The target is the DUF2007 domain-containing protein from an Acidobacteriota bacterium: MGRVEADALRDGELVYLAASLGEARQVEELLTGNGVDYVAQVEELGRTTLFGSPRHGAGFYVPAGQAQYCRSLLAGAGLGRVVTDEPEDRP
The starting binder is a nanobody, numbered straight along its chain: EVQLQESGGGLVQAGGSLRLSCAASGSIRYSSSAGWYRQAPGKQREVVAVIYIYGNTDYVDSVKGRFTISRDNAKNTVYLQMNSLKPEDTAVYYCNVKPLGVPPSEEWGKGTLVTVSS
The structures here are computed, and so are the verdicts on binding, which reflect predicted interface quality and have no experimental backing.

Following S27N + D58S, the target was predicted to be bound about as well as by the parent sequence, which was therefore kept. S27, in CDR1, had no lasting contact with the target, and N27 only brushed target D85. D58, in CDR2, had lain against target T49 and L50, its side chain hydrogen-bonded to the backbone of L50. S58 stayed against the same two residues but bonded to the backbone of R47 instead. Serine is small and polar, so it could plausibly stand in for aspartate here.

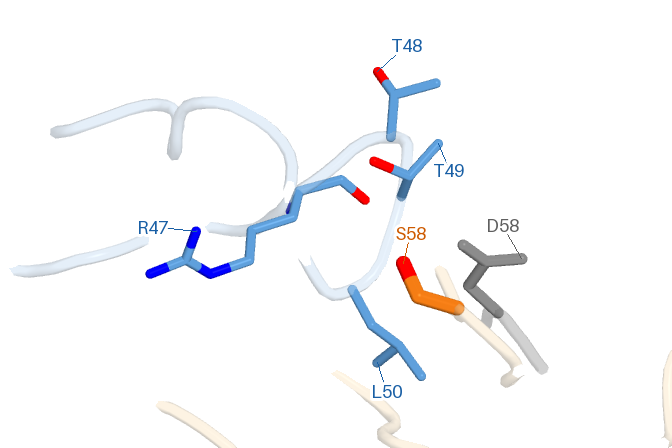
Close-up of D58S, with the old side chain in gray, the new one in orange and target residues R47, T48, T49 and L50 in blue. These views use one predicted model apiece and draw its polar contacts as dashes; the text goes by what most predictions agree on, which may be fewer bonds.

The next step, S32R + Y54R, likely disfavored complex formation strongly, and the parent sequence stayed in place. S32, in CDR1, had made only slight contact with target E44, while Y54, in CDR2, had rested on target L45. The model did not settle on a trustworthy placement for the variant, so its new contacts cannot be read. One inference is that a charged chain at 54 was a poor substitute for an aromatic ring beside a leucine. The two replacements were not separated.

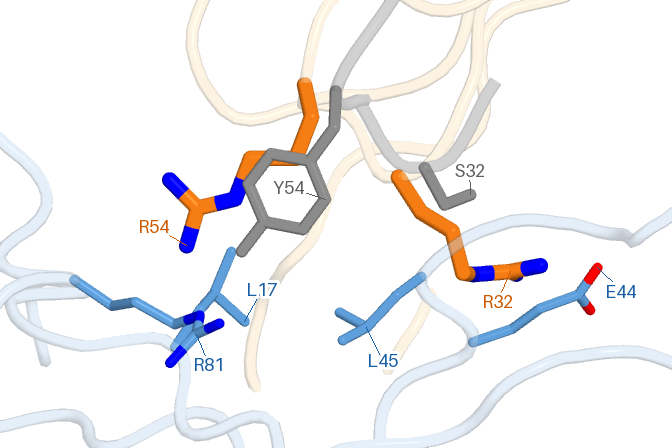
Close-up of Y54R and S32R, with target residues L17, E44, L45 and R81.

With Y54S + L100R engineered into the binder, the target was predicted to find it a much looser partner, and the parent sequence was retained. Y54 again gave up its place on target L45. L100, in CDR3, had sat against target L14, L17 and E43. R100 might have been drawn to the acidic E43, but a charged chain probably suited the two leucines badly. The variant's own pose was unreliable, and the share of each replacement is unknown.

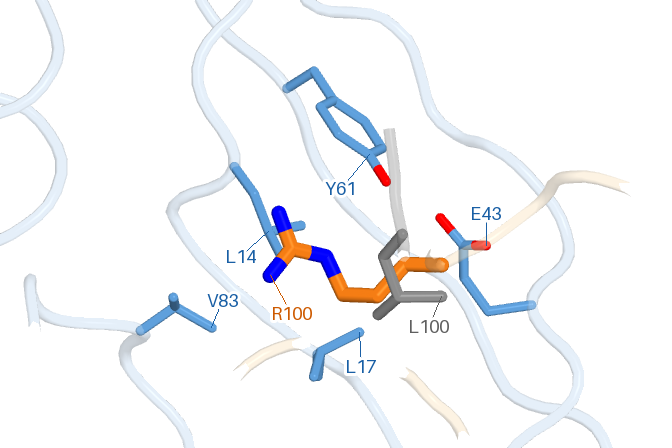
Close-up of L100R, the variant laid onto the earlier design's pose, with target residues L14, L17, E43, Y61 and V83.

L100I + V102F yielded a binder that, compared to the parent sequence, was predicted to grip the target about as firmly; the parent sequence was not replaced. Both positions are in CDR3. I100 kept to target L17 and E43 but no longer met L14. V102 had touched target A6 and Y61, and F102 met V39 as well. Elsewhere, the binder's R29 came to lie against target E88, and its S32 against E44. Both replacements exchanged one nonpolar side chain for another, which may be why so little changed.

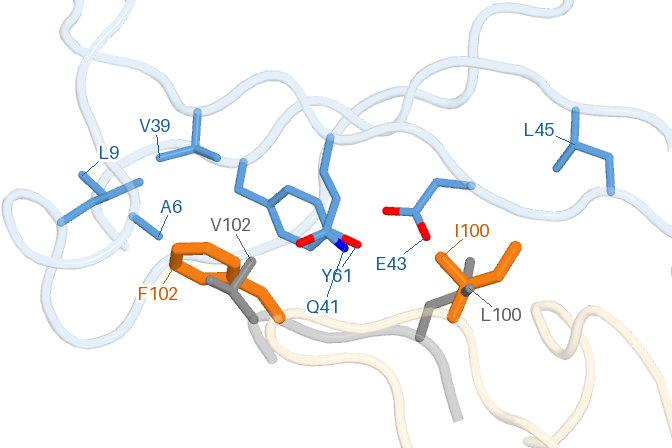
Close-up of V102F and L100I, with target residues A6, L9, V39, Q41, E43, L45 and Y61.

Following Y54M + P104L, the target was predicted to be bound much worse than by the parent sequence, which stood. Y54 had covered target L45, and P104, in CDR3, had only grazed target Q41. No dependable pose emerged for M54 or L104. Methionine is nonpolar, so greasiness alone was apparently not enough at 54; the missing aromatic ring is one possible reason. The change at 104 may also have contributed.

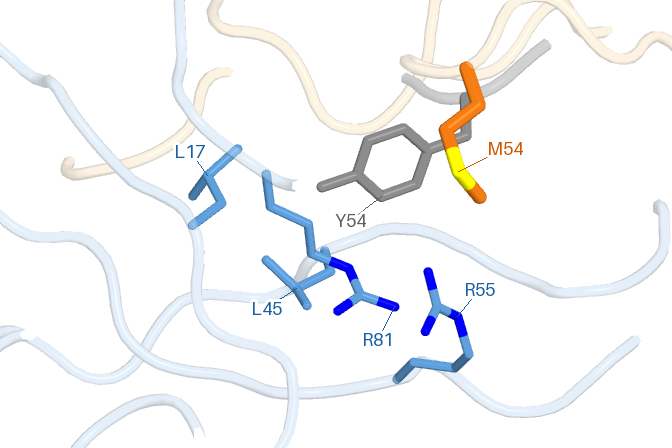
Close-up of Y54M, with target residues L17, L45, R55 and R81.

S32K + Y59W likely disfavored complex formation by a wide margin, so the parent sequence was carried on. S32 had touched target E44 lightly, and Y59, in CDR2, had done the same with target L50. A lysine near a glutamate looks inviting on charge alone, yet the model could not place this variant with any certainty. The old contacts were too slight to explain so large a drop.

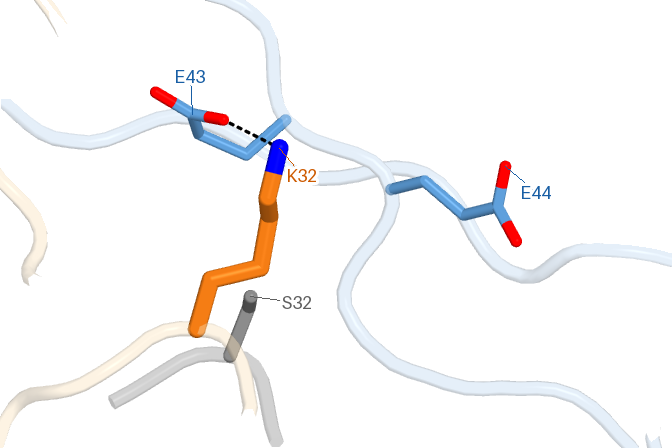
Close-up of S32K, with target residues E43 and E44.

With Y54M + G101Y in this binder, the target was predicted to find it a much looser partner, and the parent sequence remained. Y54 once more lost its seat on target L45. G101, in CDR3, had used its own backbone to hydrogen-bond with target Q41 and Y61. A new side chain need not break such bonds, and the variant's pose was too uncertain to show whether it did. The contacts therefore leave the effect of Y101 unexplained.

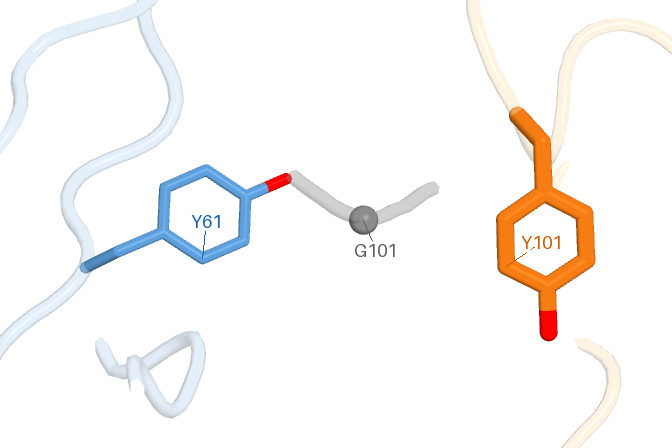
Close-up of G101Y, the variant laid onto the earlier design's pose, with target residue Y61.

S32N + Y52L yielded a binder that, compared to the parent sequence, was predicted to grip the target far less firmly, and it was not adopted. S32 had made its light contact with target E44. Y52, in CDR2, had lain across target G46 and R47. Leucine has neither the ring nor the hydroxyl of tyrosine, which may have cost contact there. The computed pose was not reliable enough to check this, and N32 was changed at the same time.

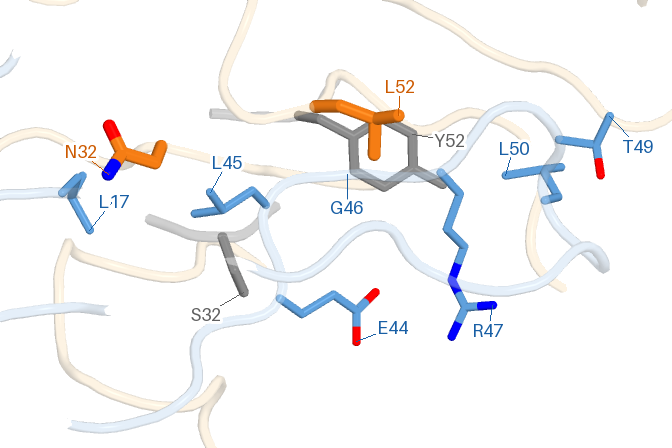
Close-up of Y52L and S32N, the variant laid onto the earlier design's pose, with target residues L17, E44, L45, G46, R47, T49 and L50.

Following Y52V + D58T, the target was predicted to be bound much worse than by the parent sequence, which was kept. Y52 had covered target G46 and R47; D58 had lain on T49 and L50 and bonded to the backbone of L50. The variant gave no readable contacts. Since D58S had been tolerated earlier, suspicion leans toward the small V52, which has no ring to spread over the target. Threonine is not serine, however, so this remains an inference.

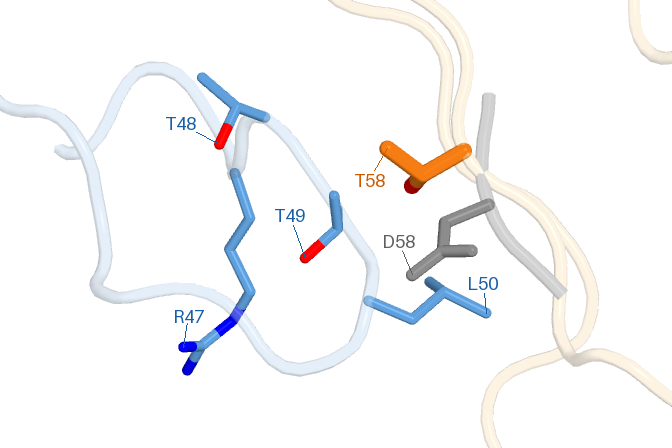
Close-up of D58T, with target residues R47, T48, T49 and L50.

Y30W + Y52R likely disfavored complex formation severely, and the parent sequence held. Y30, in CDR1, had rested against target L14 and V83, and Y52 against G46 and R47. R52 would have brought a positive charge, in place of an aromatic ring, close to target R47, which also carries one. That is a plausible reason for the drop, but the pose was unsettled and W30 may have played a part.

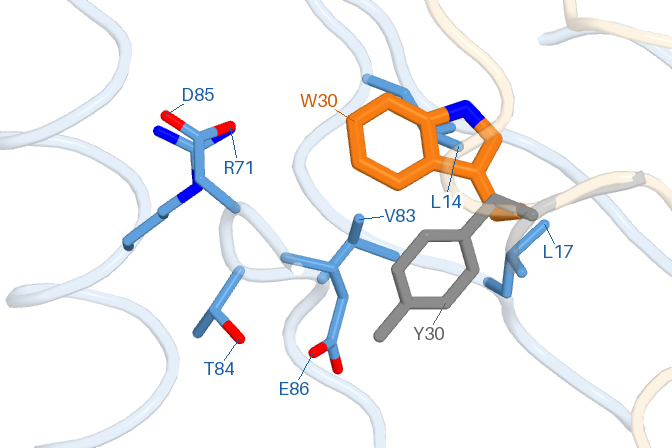
Close-up of Y30W, the variant laid onto the earlier design's pose, with target residues L14, L17, R71, V83, T84, D85 and E86.

With L100G + G101L engineered in, the target was predicted to find the binder a much looser partner, so the parent sequence was retained. L100 had filled the space beside target L14, L17 and E43, and G101 had bonded through its backbone to Q41 and Y61. Glycine has no side chain to offer the two leucines, which probably hurt. L101 did not clearly make up for it, as no reliable pose was found.

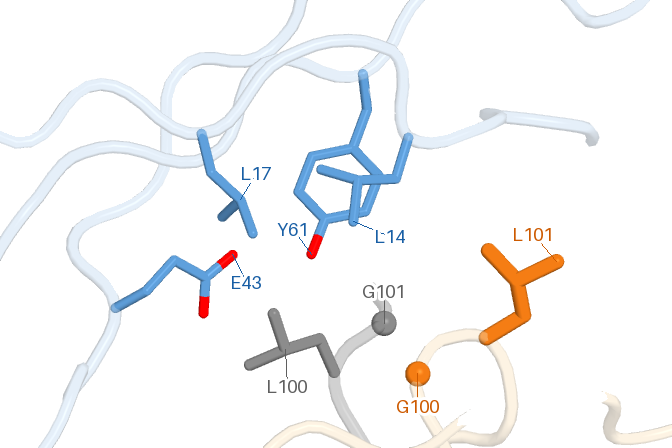
Close-up of G101L and L100G, the variant laid onto the earlier design's pose, with target residues L14, L17, E43 and Y61.

A34S + I53Y yielded a binder that, compared to the parent sequence, was predicted to grip the target more firmly, and it became the new parent sequence. Neither A34 nor S34, in CDR1, had a lasting contact with the target. I53, in CDR2, had lain against target L17 and L45, and Y53 met the same pair, perhaps with the benefit of a broader aromatic surface. Elsewhere, the binder's R29 formed a salt bridge with target E88, and its L100 reached L45.

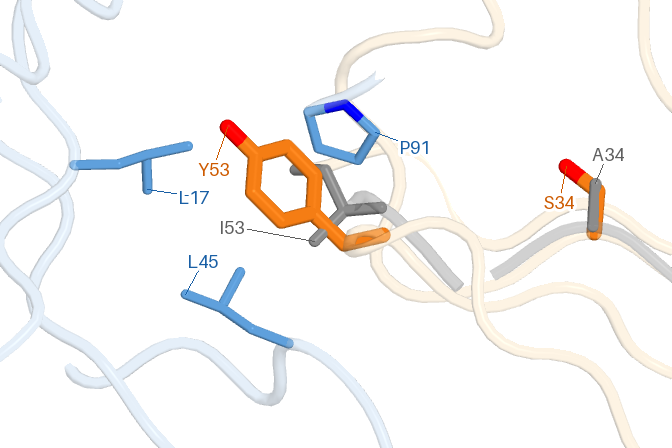
Close-up of I53Y and A34S, with target residues L17, L45 and P91.

Following Y30H + G101R, the target was predicted to be bound better than by the parent sequence, and both replacements were carried forward. H30 stayed against target V83 and added a side-chain hydrogen bond to the backbone of T84. R101 kept the backbone bonds to Q41 and Y61. The binder's Y52 gained contact with L45, and V102 with V39. R29 exchanged its salt bridge with E88 for a bond to the backbone of E86, while N56 lost a bond to the backbone of R47 and L100 left L45. With gains and losses so mixed, the contacts do not fully explain the improvement.

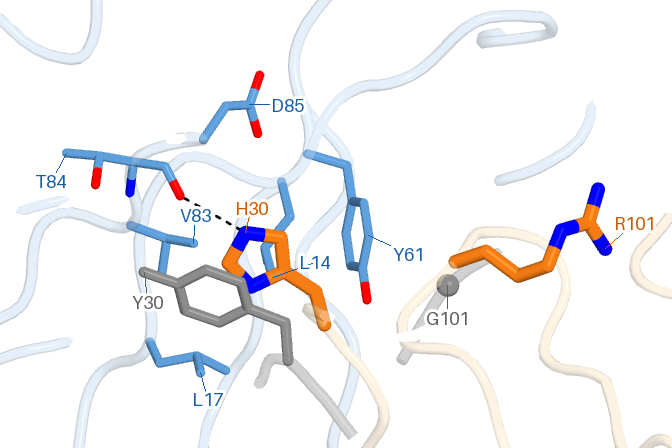
Close-up of Y30H and G101R, with target residues L14, L17, Y61, V83, T84 and D85.

N56E + D58S likely favored complex formation over the parent sequence, and this pair was carried forward too. N56, in CDR2, had scarcely met target R47. E56 lay against G46, bonded to the backbone of R47 and formed a salt bridge with R55; this pairing of opposite charges is a reasonable explanation for the gain. S58 bonded to the backbones of both R47 and L50, where D58 had reached only L50. The binder's S32 also began to hydrogen-bond with target E43.

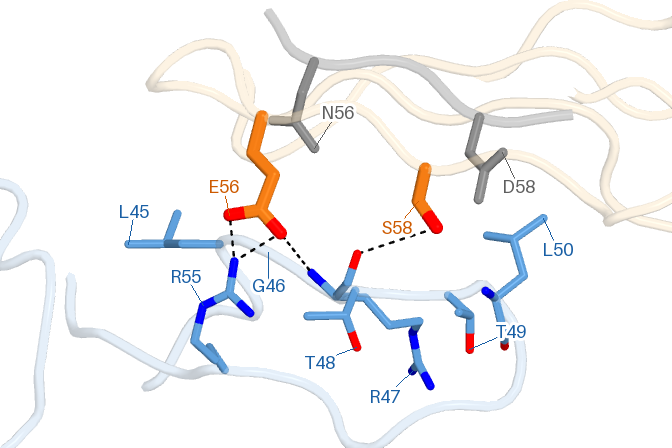
Close-up of N56E and D58S, with target residues L45, G46, R47, T48, T49, L50 and R55.

With R29K + Y53L in the binder, the target was predicted to find it a much looser partner, and the parent sequence was kept. R29 had rested on target P87 and E88, whereas K29 had no lasting contact. Y53 had lain against target L17, and L53 only skimmed it, perhaps because leucine has no ring. The binder's S32 also lost E43, and its Y54 lost a hydrogen bond to the backbone of L17. The two replacements cannot be told apart.

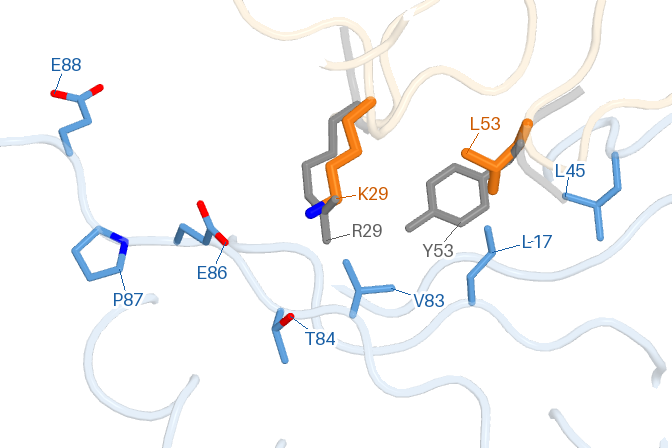
Close-up of R29K and Y53L, with target residues L17, L45, V83, T84, E86, P87 and E88.

Y54R + E56N yielded a binder that, compared to the parent sequence, was predicted to grip the target less firmly, so it was set aside. Y54 had by now met target L17, A19, L45 and R81 and bonded to the backbone of L17. R54 kept only a bond to the backbone of R81. N56 bonded to the backbone of L45 but, being uncharged, could not keep the salt bridge with R55, a likely part of the loss. S32 again let go of E43.

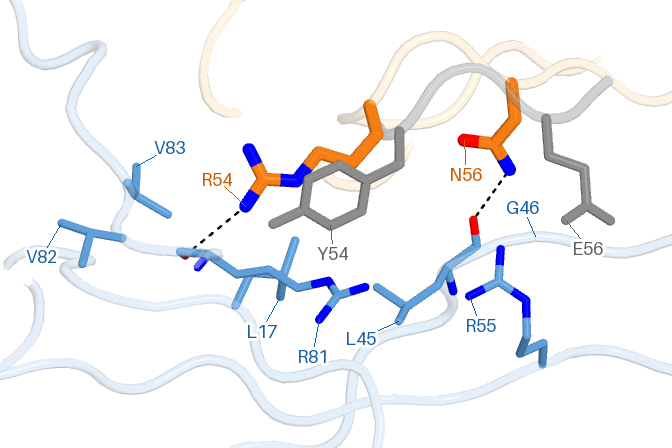
Close-up of Y54R and E56N, with target residues L17, L45, G46, R55, R81, V82 and V83.

Following Y54F + L100N, the target was predicted to be bound much worse than by the parent sequence, which stayed. F54 kept the ring and touched target L17, R81 and P91, but it lacks the hydroxyl, which would account for the lost bond to the backbone of L17. N100 bonded to E43 and met L14 and Y61, but no longer L17. New contacts by the binder's R29, Y52 and Y53 did not rescue the prediction, and S32 lost E43.

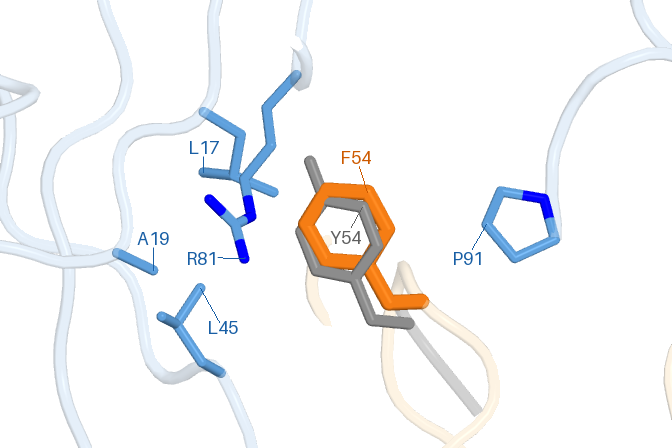
Close-up of Y54F, with target residues L17, A19, L45, R81 and P91.

H30Y + E56N likely disfavored complex formation relative to the parent sequence, which was left unchanged. Y30 did not lose its neighbors: it still met target V83 and the backbone of T84, and added D85. N56, by contrast, gave up G46, R47 and the salt bridge with R55 for a bond to the backbone of L45. The loss of that charge pairing is the likelier reason, though the replacements came together. S32 lost its bond to E43, and S58 its bond to the backbone of R47.

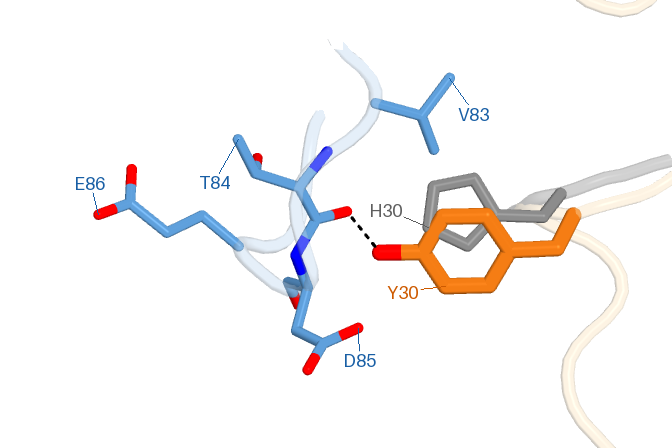
Close-up of H30Y, with target residues V83, T84, D85 and E86.

The best design overall was the parent sequence left standing, which combines A34S, I53Y, Y30H, G101R, N56E and D58S and is predicted to bind far better than the starting nanobody: EVQLQESGGGLVQAGGSLRLSCAASGSIRHSSSSGWYRQAPGKQREVVAVIYYYGETSYVDSVKGRFTISRDNAKNTVYLQMNSLKPEDTAVYYCNVKPLRVPPSEEWGKGTLVTVSS

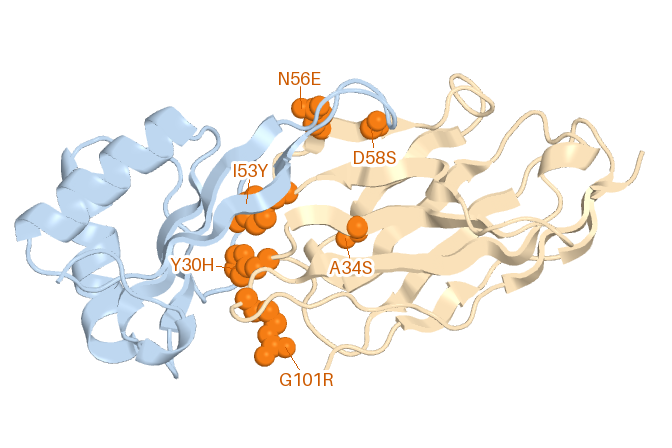
The whole final complex, with the target pale blue, the binder pale orange and the side chains that differ from the start shown as orange spheres.

What this target wants, as far as the predictions go, is a CDR2 rich in tyrosine, a nonpolar CDR3 tip and a few well-placed polar groups. They favor tyrosine at binder positions 52, 53 and 54, facing target L17, L45, G46 and R47. Every replacement tried at 52 or 54 came with a worse prediction, though always alongside a second change. At 100 they favor a branched nonpolar side chain, leucine or isoleucine, against target L17; arginine, glycine and asparagine all appeared in much weaker variants. Position 102 accepted valine or phenylalanine.

Glutamate at 56 is favored for its pairing with target R55, and both variants that returned it to asparagine were predicted to be worse. Serine at 58 looks at least as suitable as aspartate. At 29, arginine is the safer choice near the target's acidic E86 and E88. Small S32 is best left alone, since arginine, lysine and asparagine there all accompanied large losses. Histidine at 30 and arginine at 101 came in together with a gain, so their separate value is unproven, while tyrosine and leucine at 101 appeared only in weaker pairs. Above all, the predictions advise against putting charge in place of the residues that cover the target's leucines, and against giving up the tyrosines of CDR2.